User: The target is large ribosomal subunit protein uL10 from Mesomycoplasma hyopneumoniae, and the binder is a 69-residue minibinder.

Target sequence: MNVSFSIAPYFFKERRAKLNSFRKRKVEIVAEIDSLLKNSSSLAIVEYRGLTVNELEQLRKEFKSAGVLSKVYKNRLFKIAAENNGYLDLQTDLVGPNLFAFGTTDAIAPAKIIAKNAKEQPLLILKGGIYDNQVVSAAENALISALPSYTEALTMLASGLQSPLKQLAFGLKLLIDEQKITA

Starting design: SDEIDELVAELLESGGGELYEEFKELFEEYMEYFEDMMDDEEDEEDEDEFSEVKADLALMEAILRALRN

Structure prediction before any mutation:
Amino acid sequence: MNVSFSIAPYFFKERRAKLNSFRKRKVEIVAEIDSLLKNSSSLAIVEYRGLTVNELEQLRKEFKSAGVLSKVYKNRLFKIAAENNGYLDLQTDLVGPNLFAFGTTDAIAPAKIIAKNAKEQPLLILKGGIYDNQVVSAAENALISALPSYTEALTMLASGLQSPLKQLAFGLKLLIDEQKITA
Amino acid sequence: SDEIDELVAELLESGGGELYEEFKELFEEYMEYFEDMMDDEEDEEDEDEFSEVKADLALMEAILRALRN
Repeated sequence: MNVSFSIAPYFFKERRAKLNSFRKRKVEIVAEIDSLLKNSSSLAIVEYRGLTVNELEQLRKEFKSAGVLSKVYKNRLFKIAAENNGYLDLQTDLVGPNLFAFGTTDAIAPAKIIAKNAKEQPLLILKGGIYDNQVVSAAENALISALPSYTEALTMLASGLQSPLKQLAFGLKLLIDEQKITA
Repeated sequence: SDEIDELVAELLESGGGELYEEFKELFEEYMEYFEDMMDDEEDEEDEDEFSEVKADLALMEAILRALRN
């Protein structure tokens, strides 16, 4: 039997196509993150090491009900998208197992929900993120989490309460006074 | 395996020609991709991809070894 058919081109084509599909998947994930970064008003990063599947699912359900999109991404892929959007300082938070929570309609909701849940689950670690198109530290995100929501702020204005910024400034003053006492 | 033997025969028949160069290019692409994967933290979602890339590399290394003999 005489075989004139070469197998090498099919071997190369199959292997090259497989590798290209892996590359394409990673490009698609980076593009997804890029779109979320551009369409969201805020980002809060939370480390979830040690949470049970049930605990993580409950957190994700709370995010979903608040209109916050949350998803686990590889830090390296997220870093690529963040760098493409000019958020270079974010890379210090891209270590360990992270859940990425994006705020669209309520920019403080991601940080607020994480901080609320971290009181009952100390394994949740609120990290930095993005607020108002700027990279924010974990400390800054913690301050953002203490801000009133839009609805709460409107209620405060209707009742004659002071602005949320004055409440935040007062909270910072209390922390500074505590540091002076303990020093 | 029969696939390795057939491919080795075709590559030897090419005598270092275009077919062999295409094999080398493919091997280099896989090596670059594998090295890039080694910078990532492992998780369960990537285990299948990592295993497939390693298996393909091992096959290509076996072919290269057979070509030397």

How does this design sit on the target?

Model: Its three helices gather along a helix near the target's N-terminus. At one end, binder Leu7, Leu19, Phe23 and Leu26 cover a hydrophobic patch around target Phe11 and Phe12. Further along, binder Tyr30 and Tyr33 lie against target Leu19, while acidic side chains pair with the target's arginines and lysines.

All structures and binding effects here are computed, not measured. Each mutant is made from and compared with the template, the best binder so far, which is replaced only by a predicted improvement.

User: Is Leu26Gln/Glu49Gln predicted to strengthen or weaken binding?

Model: It is predicted to weaken it greatly, leaving no reliable binding pose. In the template, Leu26 in helix 2 nestles among target Phe11, Phe12, Arg15 and Arg16, and Glu49 in helix 3 forms a salt bridge with target Lys26. Glutamine makes the first site polar and the second neutral, and either could be costly.

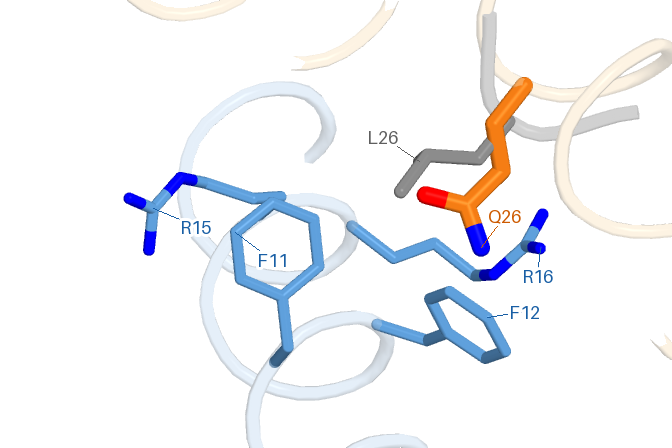
Leu26Gln is overlaid on the template's pose, with the old side chain gray, the new one orange, and target Phe11, Phe12, Arg15 and Arg16 blue. Only one of the repeated predictions is pictured each time, with dashes for its possible hydrogen bonds; the text goes by what most predictions agree on, which may be fewer bonds.

User: How would Glu6Arg/Glu29Trp change engagement with the target?

Model: Predicted engagement stays about the same. Position 6 in helix 1 touches target Ile7 with either side chain. In helix 2, Trp29 trades salt bridges to target Arg16 and Arg23 for packing against those residues, Leu19 and Asn20. The added surface may offset the lost charge pairing.

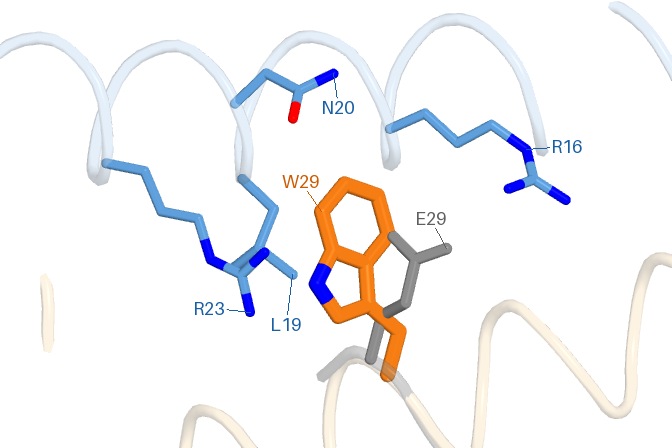
Glu29Trp is shown with target Arg16, Leu19, Asn20 and Arg23.

User: Is Ser14Asn/Asp36Glu/Leu59Met a stronger or weaker binder than the template?

Model: Neither; it is predicted to be about on par. Position 14 in helix 1 has no lasting contact either way, and Met59 in helix 3 meets target Phe11 as leucine does. Glu36 in helix 2 only grazes target Arg76, suggesting that the salt bridge Asp36 makes there contributes little.

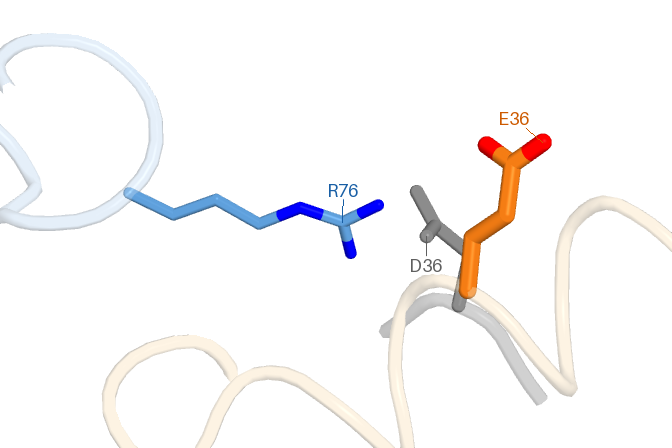
Asp36Glu is shown beside target Arg76.

User: Characterise the binding outcome of Leu19Met/Leu26Glu.

Model: Predicted binding is severely impaired, and the binder cannot be placed with confidence. Both helix 2 leucines normally cover target Phe12. Methionine stays hydrophobic, whereas glutamate brings a charge to the aromatic patch, making Leu26Glu the likelier cause, though the pair cannot be separated.

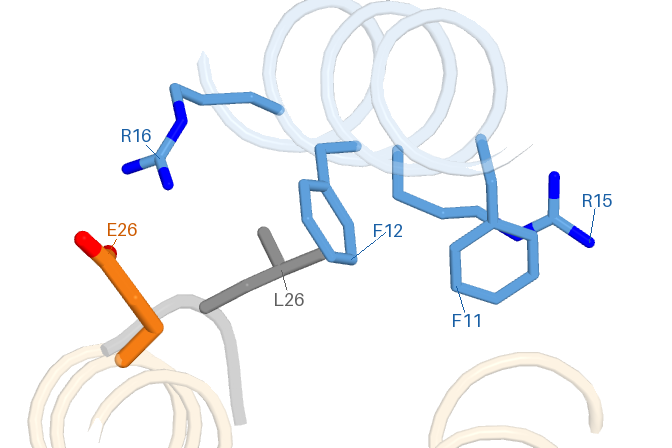
Leu26Glu is overlaid on the template's pose among target Phe11, Phe12, Arg15 and Arg16.

User: Is Leu7Met/Glu42Gly expected to strengthen or weaken binding?

Model: It is expected to strengthen it, and this mutant becomes the template. Met7 in helix 1 keeps leucine's contacts with target Ile7, Ala8 and Phe11 and also reaches Phe12, so its longer, flexible chain may fill the patch better. Loop position 42 has no stable contact before or after, but glycine could help by letting the loop bend.

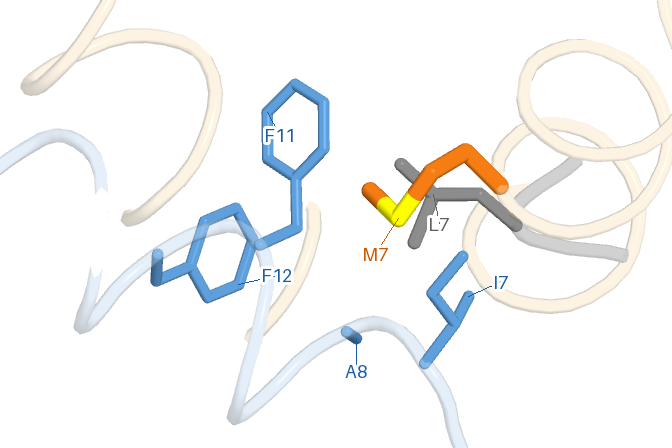
Leu7Met is shown with target Ile7, Ala8, Phe11 and Phe12.

User: How would Glu3Leu/Leu12Lys/Asp36Glu change engagement?

Model: It leaves modelled engagement about unchanged. In helix 1, Leu3 still touches target Phe11 but gives up Ile7 and a salt bridge to Arg15, while position 12 stays off the interface. Glu36 again loses the bridge to target Arg76. Both charge pairs appear dispensable.

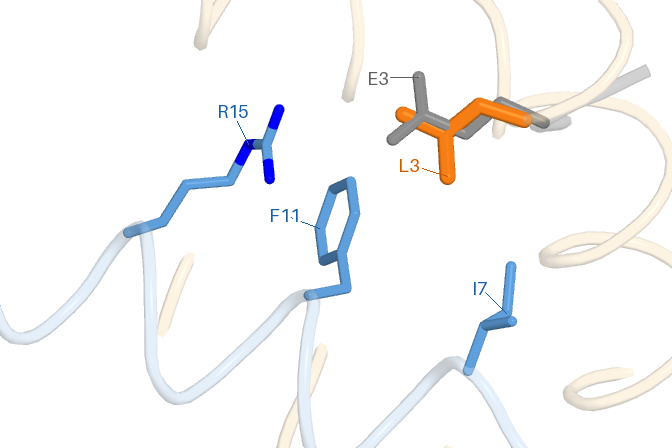
Glu3Leu is shown with target Ile7, Phe11 and Arg15.

User: Is Met37Glu/Glu41Pro/Ser51Ala stronger or weaker than the template?

Model: It is predicted to be much stronger, and all three mutations are carried forward. Met37 in helix 2 has no settled partner, but Glu37 forms salt bridges with target Lys26, Lys74 and Arg76, plus a backbone hydrogen bond to Lys74. In the loop, Pro41 rests on target Gly96 and Pro97, where glutamate only skims the surface. Binder Asp40 gains hydrogen bonds to target Lys74 and Asn75, although binder Asp36 and Asp46 lose salt bridges.

Position 51 in helix 3 remains out of contact. Plausibly the new carboxylate anchors the basic cluster while proline steadies the loop, but neither effect is isolated.

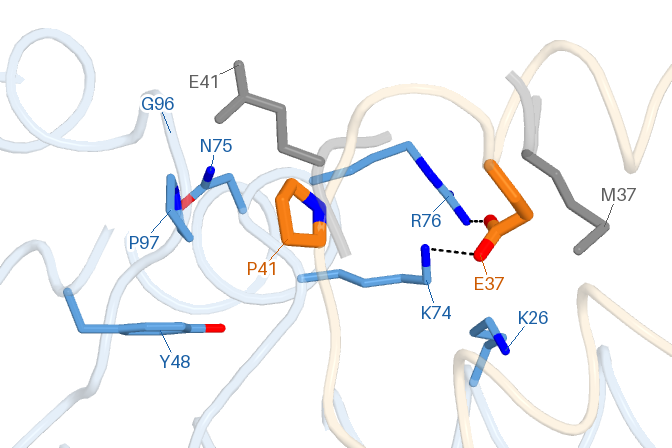
Met37Glu and Glu41Pro are shown with target Lys26, Lys74, Asn75, Arg76, Gly96 and Pro97.

User: Characterise the outcome of Glu3Lys/Leu26Glu/Glu45Asp.

Model: Computed binding is greatly impaired. Glu26 pairs with target Arg16 but abandons Phe11 and Phe12. Lys3 puts a positive charge near target Arg15, and the shorter Asp45 in helix 3 loses its bridge to target Arg25. All may contribute, and a polar residue at 26 again accompanies a large loss.

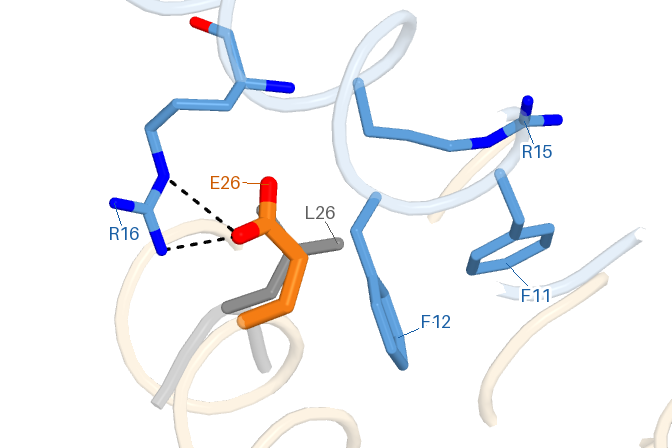
Leu26Glu is shown with target Phe11, Phe12, Arg15 and Arg16.

User: Is Glu37Phe/Met60Ile predicted to strengthen or weaken binding?

Model: It is predicted to weaken it sharply. Phe37 lies against target Arg23, Lys26, Leu77 and Ile80 but cannot make glutamate's salt bridges. Position 60 in helix 3 still touches target Phe11, while binder Met7 and Leu19 let go of target Phe12. Packing seems a poor substitute for charge at 37, though Ile60 may share the blame.

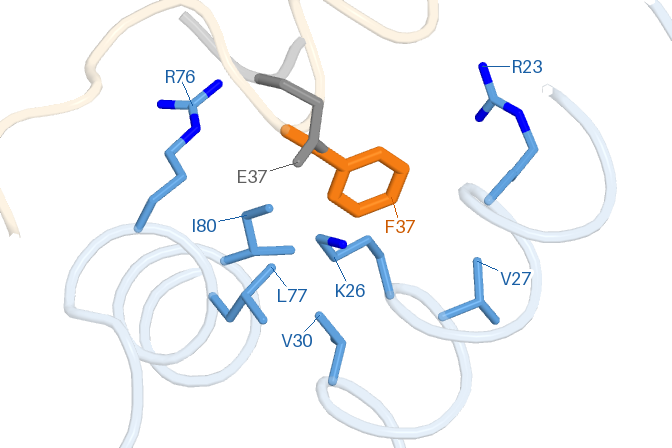
Glu37Phe is shown near target Arg23, Lys26, Arg76, Leu77 and Ile80, with the template overlaid on the mutant's pose.

User: How would Asp40Glu/Phe50Leu change engagement?

Model: It weakens predicted engagement. Glu40 retains hydrogen bonds to the backbone of target Asn75 and Arg76 but loses the one to Lys74, and binder Pro41 slips off target Gly96. The longer side chain may disturb the loop. Position 50 in helix 3 makes no stable contact either way, but could matter through the binder's fold.

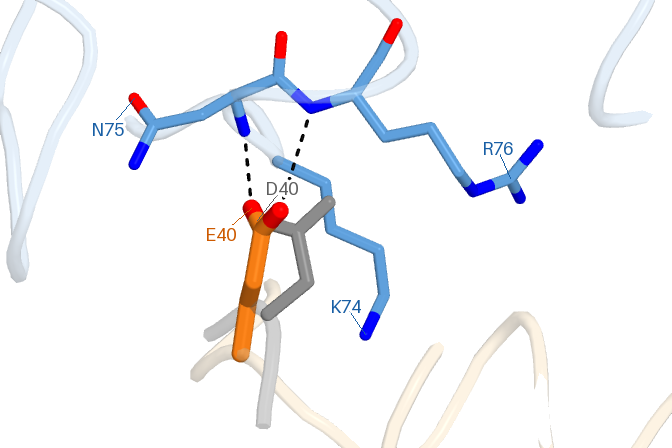
Asp40Glu is shown with target Lys74, Asn75 and Arg76.

User: Is Glu10Asn/Tyr30Asp/Glu49Ile a stronger or weaker binder?

Model: Far weaker in the prediction, with no dependable pose. Each helix is affected. In the template, Glu10 hydrogen-bonds to target Ser6 and the backbone of Ile7 and Ala8, Tyr30 bonds to the backbone of target Arg15 and covers Leu19, and Glu49 pairs with target Arg25 and Lys26. Which change matters most is unclear.

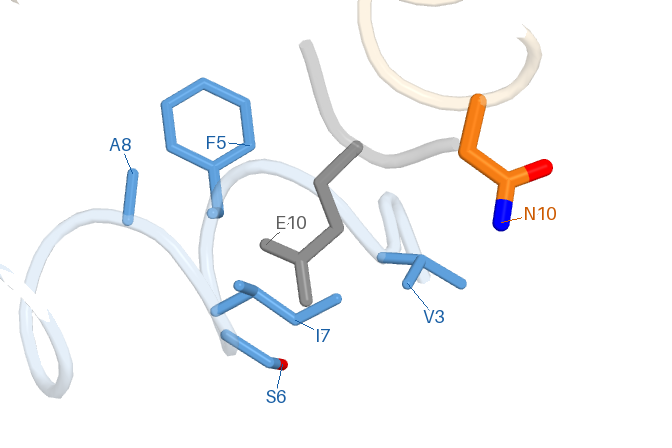
Glu10Asn is shown with target Phe5, Ser6, Ile7 and Ala8.

User: Characterise the outcome of Glu10Ser/Pro41Tyr/Asp56Gln.

Model: Modelled binding is heavily impaired. Ser10 seems too short for glutamate's hydrogen bonds at the start of the target helix, where exposed backbone amides suit a negative charge. Tyr41 merely brushes the surface that proline rests on. Gln56 in helix 3 hydrogen-bonds to target Arg15 but forfeits salt bridges to it and Lys18.

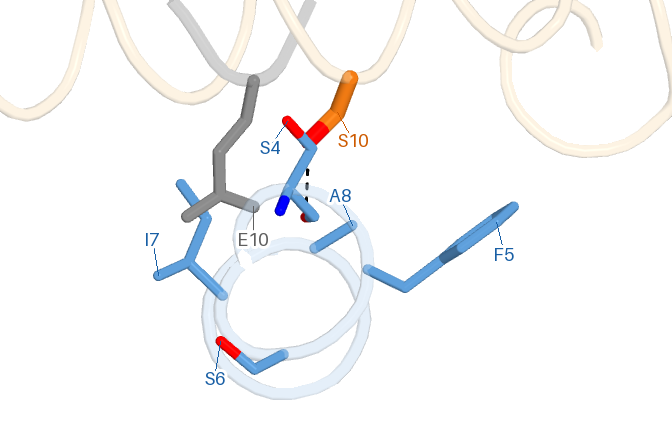
Glu10Ser is shown with target Ser4, Phe5, Ser6, Ile7 and Ala8.

User: Is Glu22Ile/Glu45Gln/Glu49Arg expected to strengthen or weaken binding?

Model: It is expected to weaken it greatly. Ile22 in helix 2 preserves the contact with target Phe12. However, positions 45 and 49 both lose salt bridges to target Arg25, and Arg49 sets a like charge beside it. This suggests that this stretch of helix 3 should stay acidic.

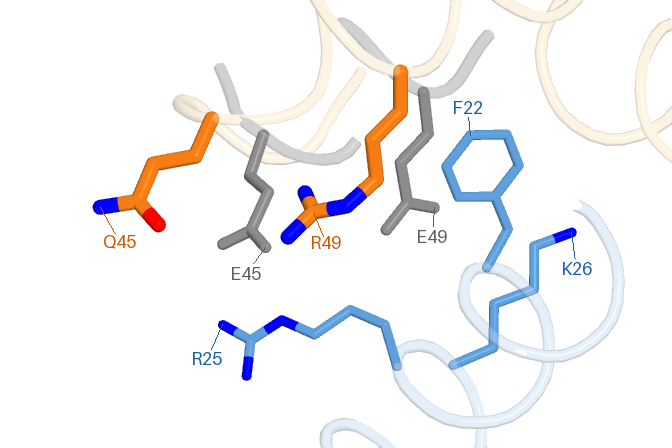
Glu45Gln and Glu49Arg are shown with target Phe22, Arg25 and Lys26.

User: How would Tyr33Phe/Asp40Glu/Asp56Ala change engagement?

Model: Predicted engagement falls steeply. Phe33 keeps the ring's packing in helix 2 but lacks the hydroxyl that bonds to target Lys26, and Ala56 loses the bridges to target Arg15 and Lys18. Glu40 keeps its hydrogen bonds this time, yet binder Pro41 again leaves target Gly96. Several losses probably add up.

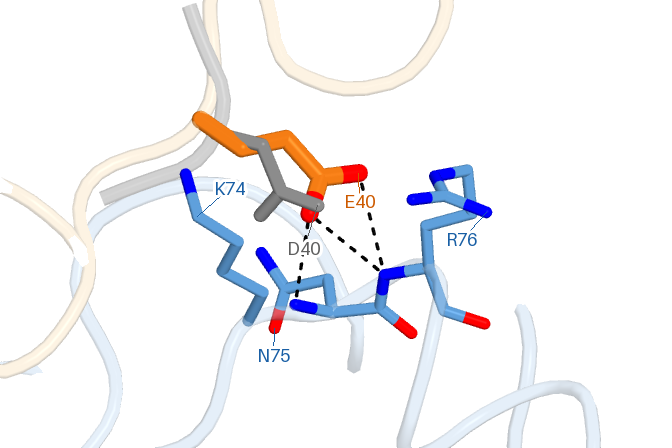
Asp40Glu is shown beside target Lys74, Asn75 and Arg76.

User: Is Glu22Phe/Asp40Leu/Glu49Trp stronger or weaker than the template?

Model: It is predicted to be much weaker, and no convincing complex emerges. Bulky hydrophobic residues replace acids at target Phe12, the Lys74 to Arg76 segment, and Arg25 and Lys26, respectively. The latter two sites rely on polar interactions, which likely makes leucine and tryptophan poor matches.

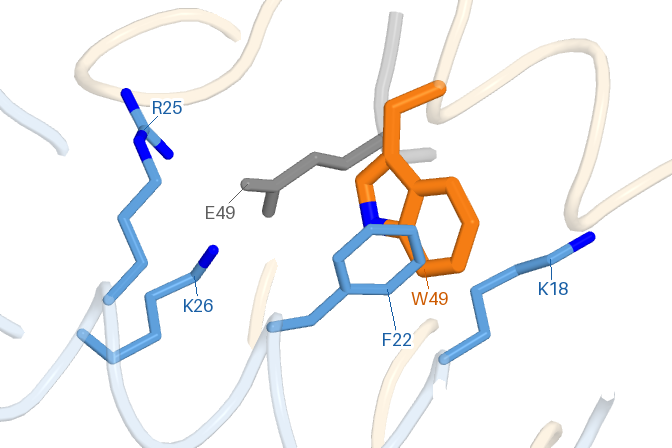
Glu49Trp is overlaid on the template's pose near target Lys18, Phe22, Arg25 and Lys26.

User: Characterise the outcome of Phe23Trp/Gly42Tyr/Val53Ile.

Model: Predicted binding is badly impaired, and the mutated residues' own contacts do not explain it. Trp23 in helix 2 still meets target Phe11 and Phe12, Ile53 in helix 3 still meets target Phe22, and Tyr42 loses only glancing contacts. Added bulk may shift the fit, since binder Leu26 leaves target Phe11, and binder Glu37 and Asp40 lose backbone hydrogen bonds to target Lys74.

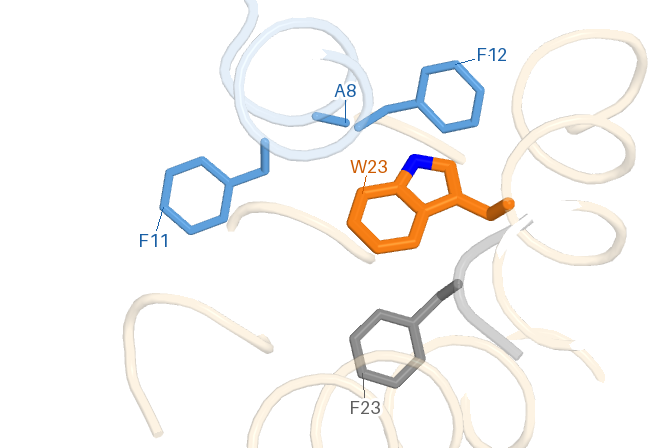
Phe23Trp is shown with target Ala8, Phe11 and Phe12.

User: Is Glu10Tyr/Phe23Asp/Tyr30Met predicted to strengthen or weaken binding?

Model: It is predicted to weaken it drastically, leaving the pose uncertain. Tyr10 removes the carboxylate capping the target helix, Asp23 puts a charge where a ring meets target Phe11 and Phe12, and Met30 lacks the hydroxyl that bonds to target Arg15. Any of these could be responsible.

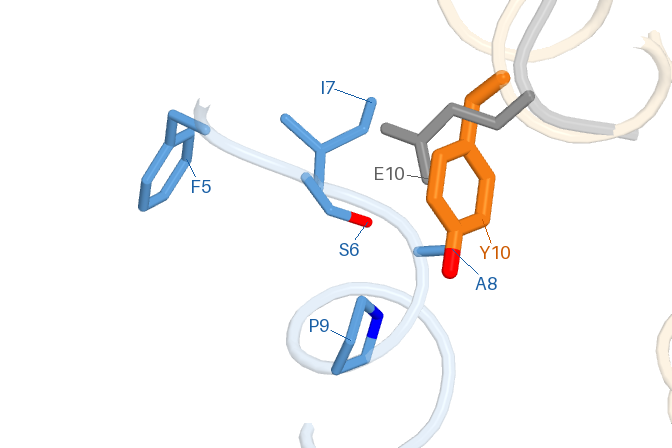
Glu10Tyr is overlaid on the template's pose near target Phe5, Ser6, Ile7, Ala8 and Pro9.

User: Which design is best overall, and what does this target want from a binder?

Model: The best carries Leu7Met/Met37Glu/Glu41Pro/Glu42Gly/Ser51Ala. It is predicted to bind far better than the starting design, with a confidently modelled interface.

Final design: SDEIDEMVAELLESGGGELYEEFKELFEEYMEYFEDEMDDPGDEEDEDEFAEVKADLALMEAILRALRN

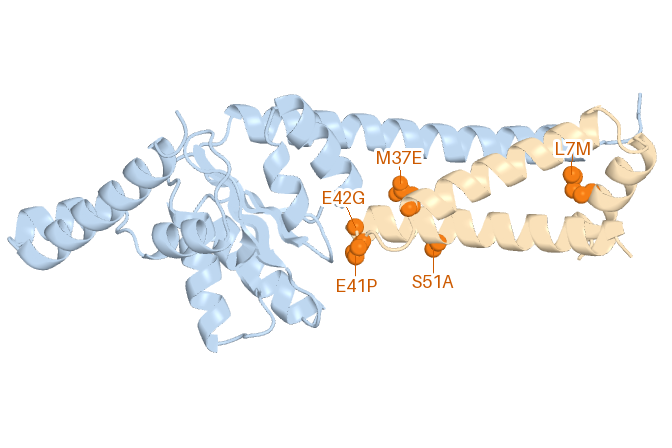
The final complex is shown with the target pale blue, the binder pale orange, and side chains that differ from the start as orange spheres.

The predictions favor hydrophobic cover for target Phe11 and Phe12, supplied by binder Met7, Leu19, Phe23 and Leu26. Beside it, they favor Glu10 capping the target helix, and tyrosines at binder positions 30 and 33 that both pack and hydrogen-bond.

Along the target's basic surface they favor acids: Glu37 for target Lys26, Lys74 and Arg76, Glu45 and Glu49 for target Arg25, and Asp56 for target Arg15 and Lys18. The preferred binder loop carries Asp40, Pro41 and Gly42. Binder positions 6, 29 and 36 tolerate the substitutions tried.

Because the mutations come in groups, these individual roles are inferences. On that basis, the predictions argue against polar residues at 23 or 26, neutral or positive replacements for the key acids, and extra bulk in the loop.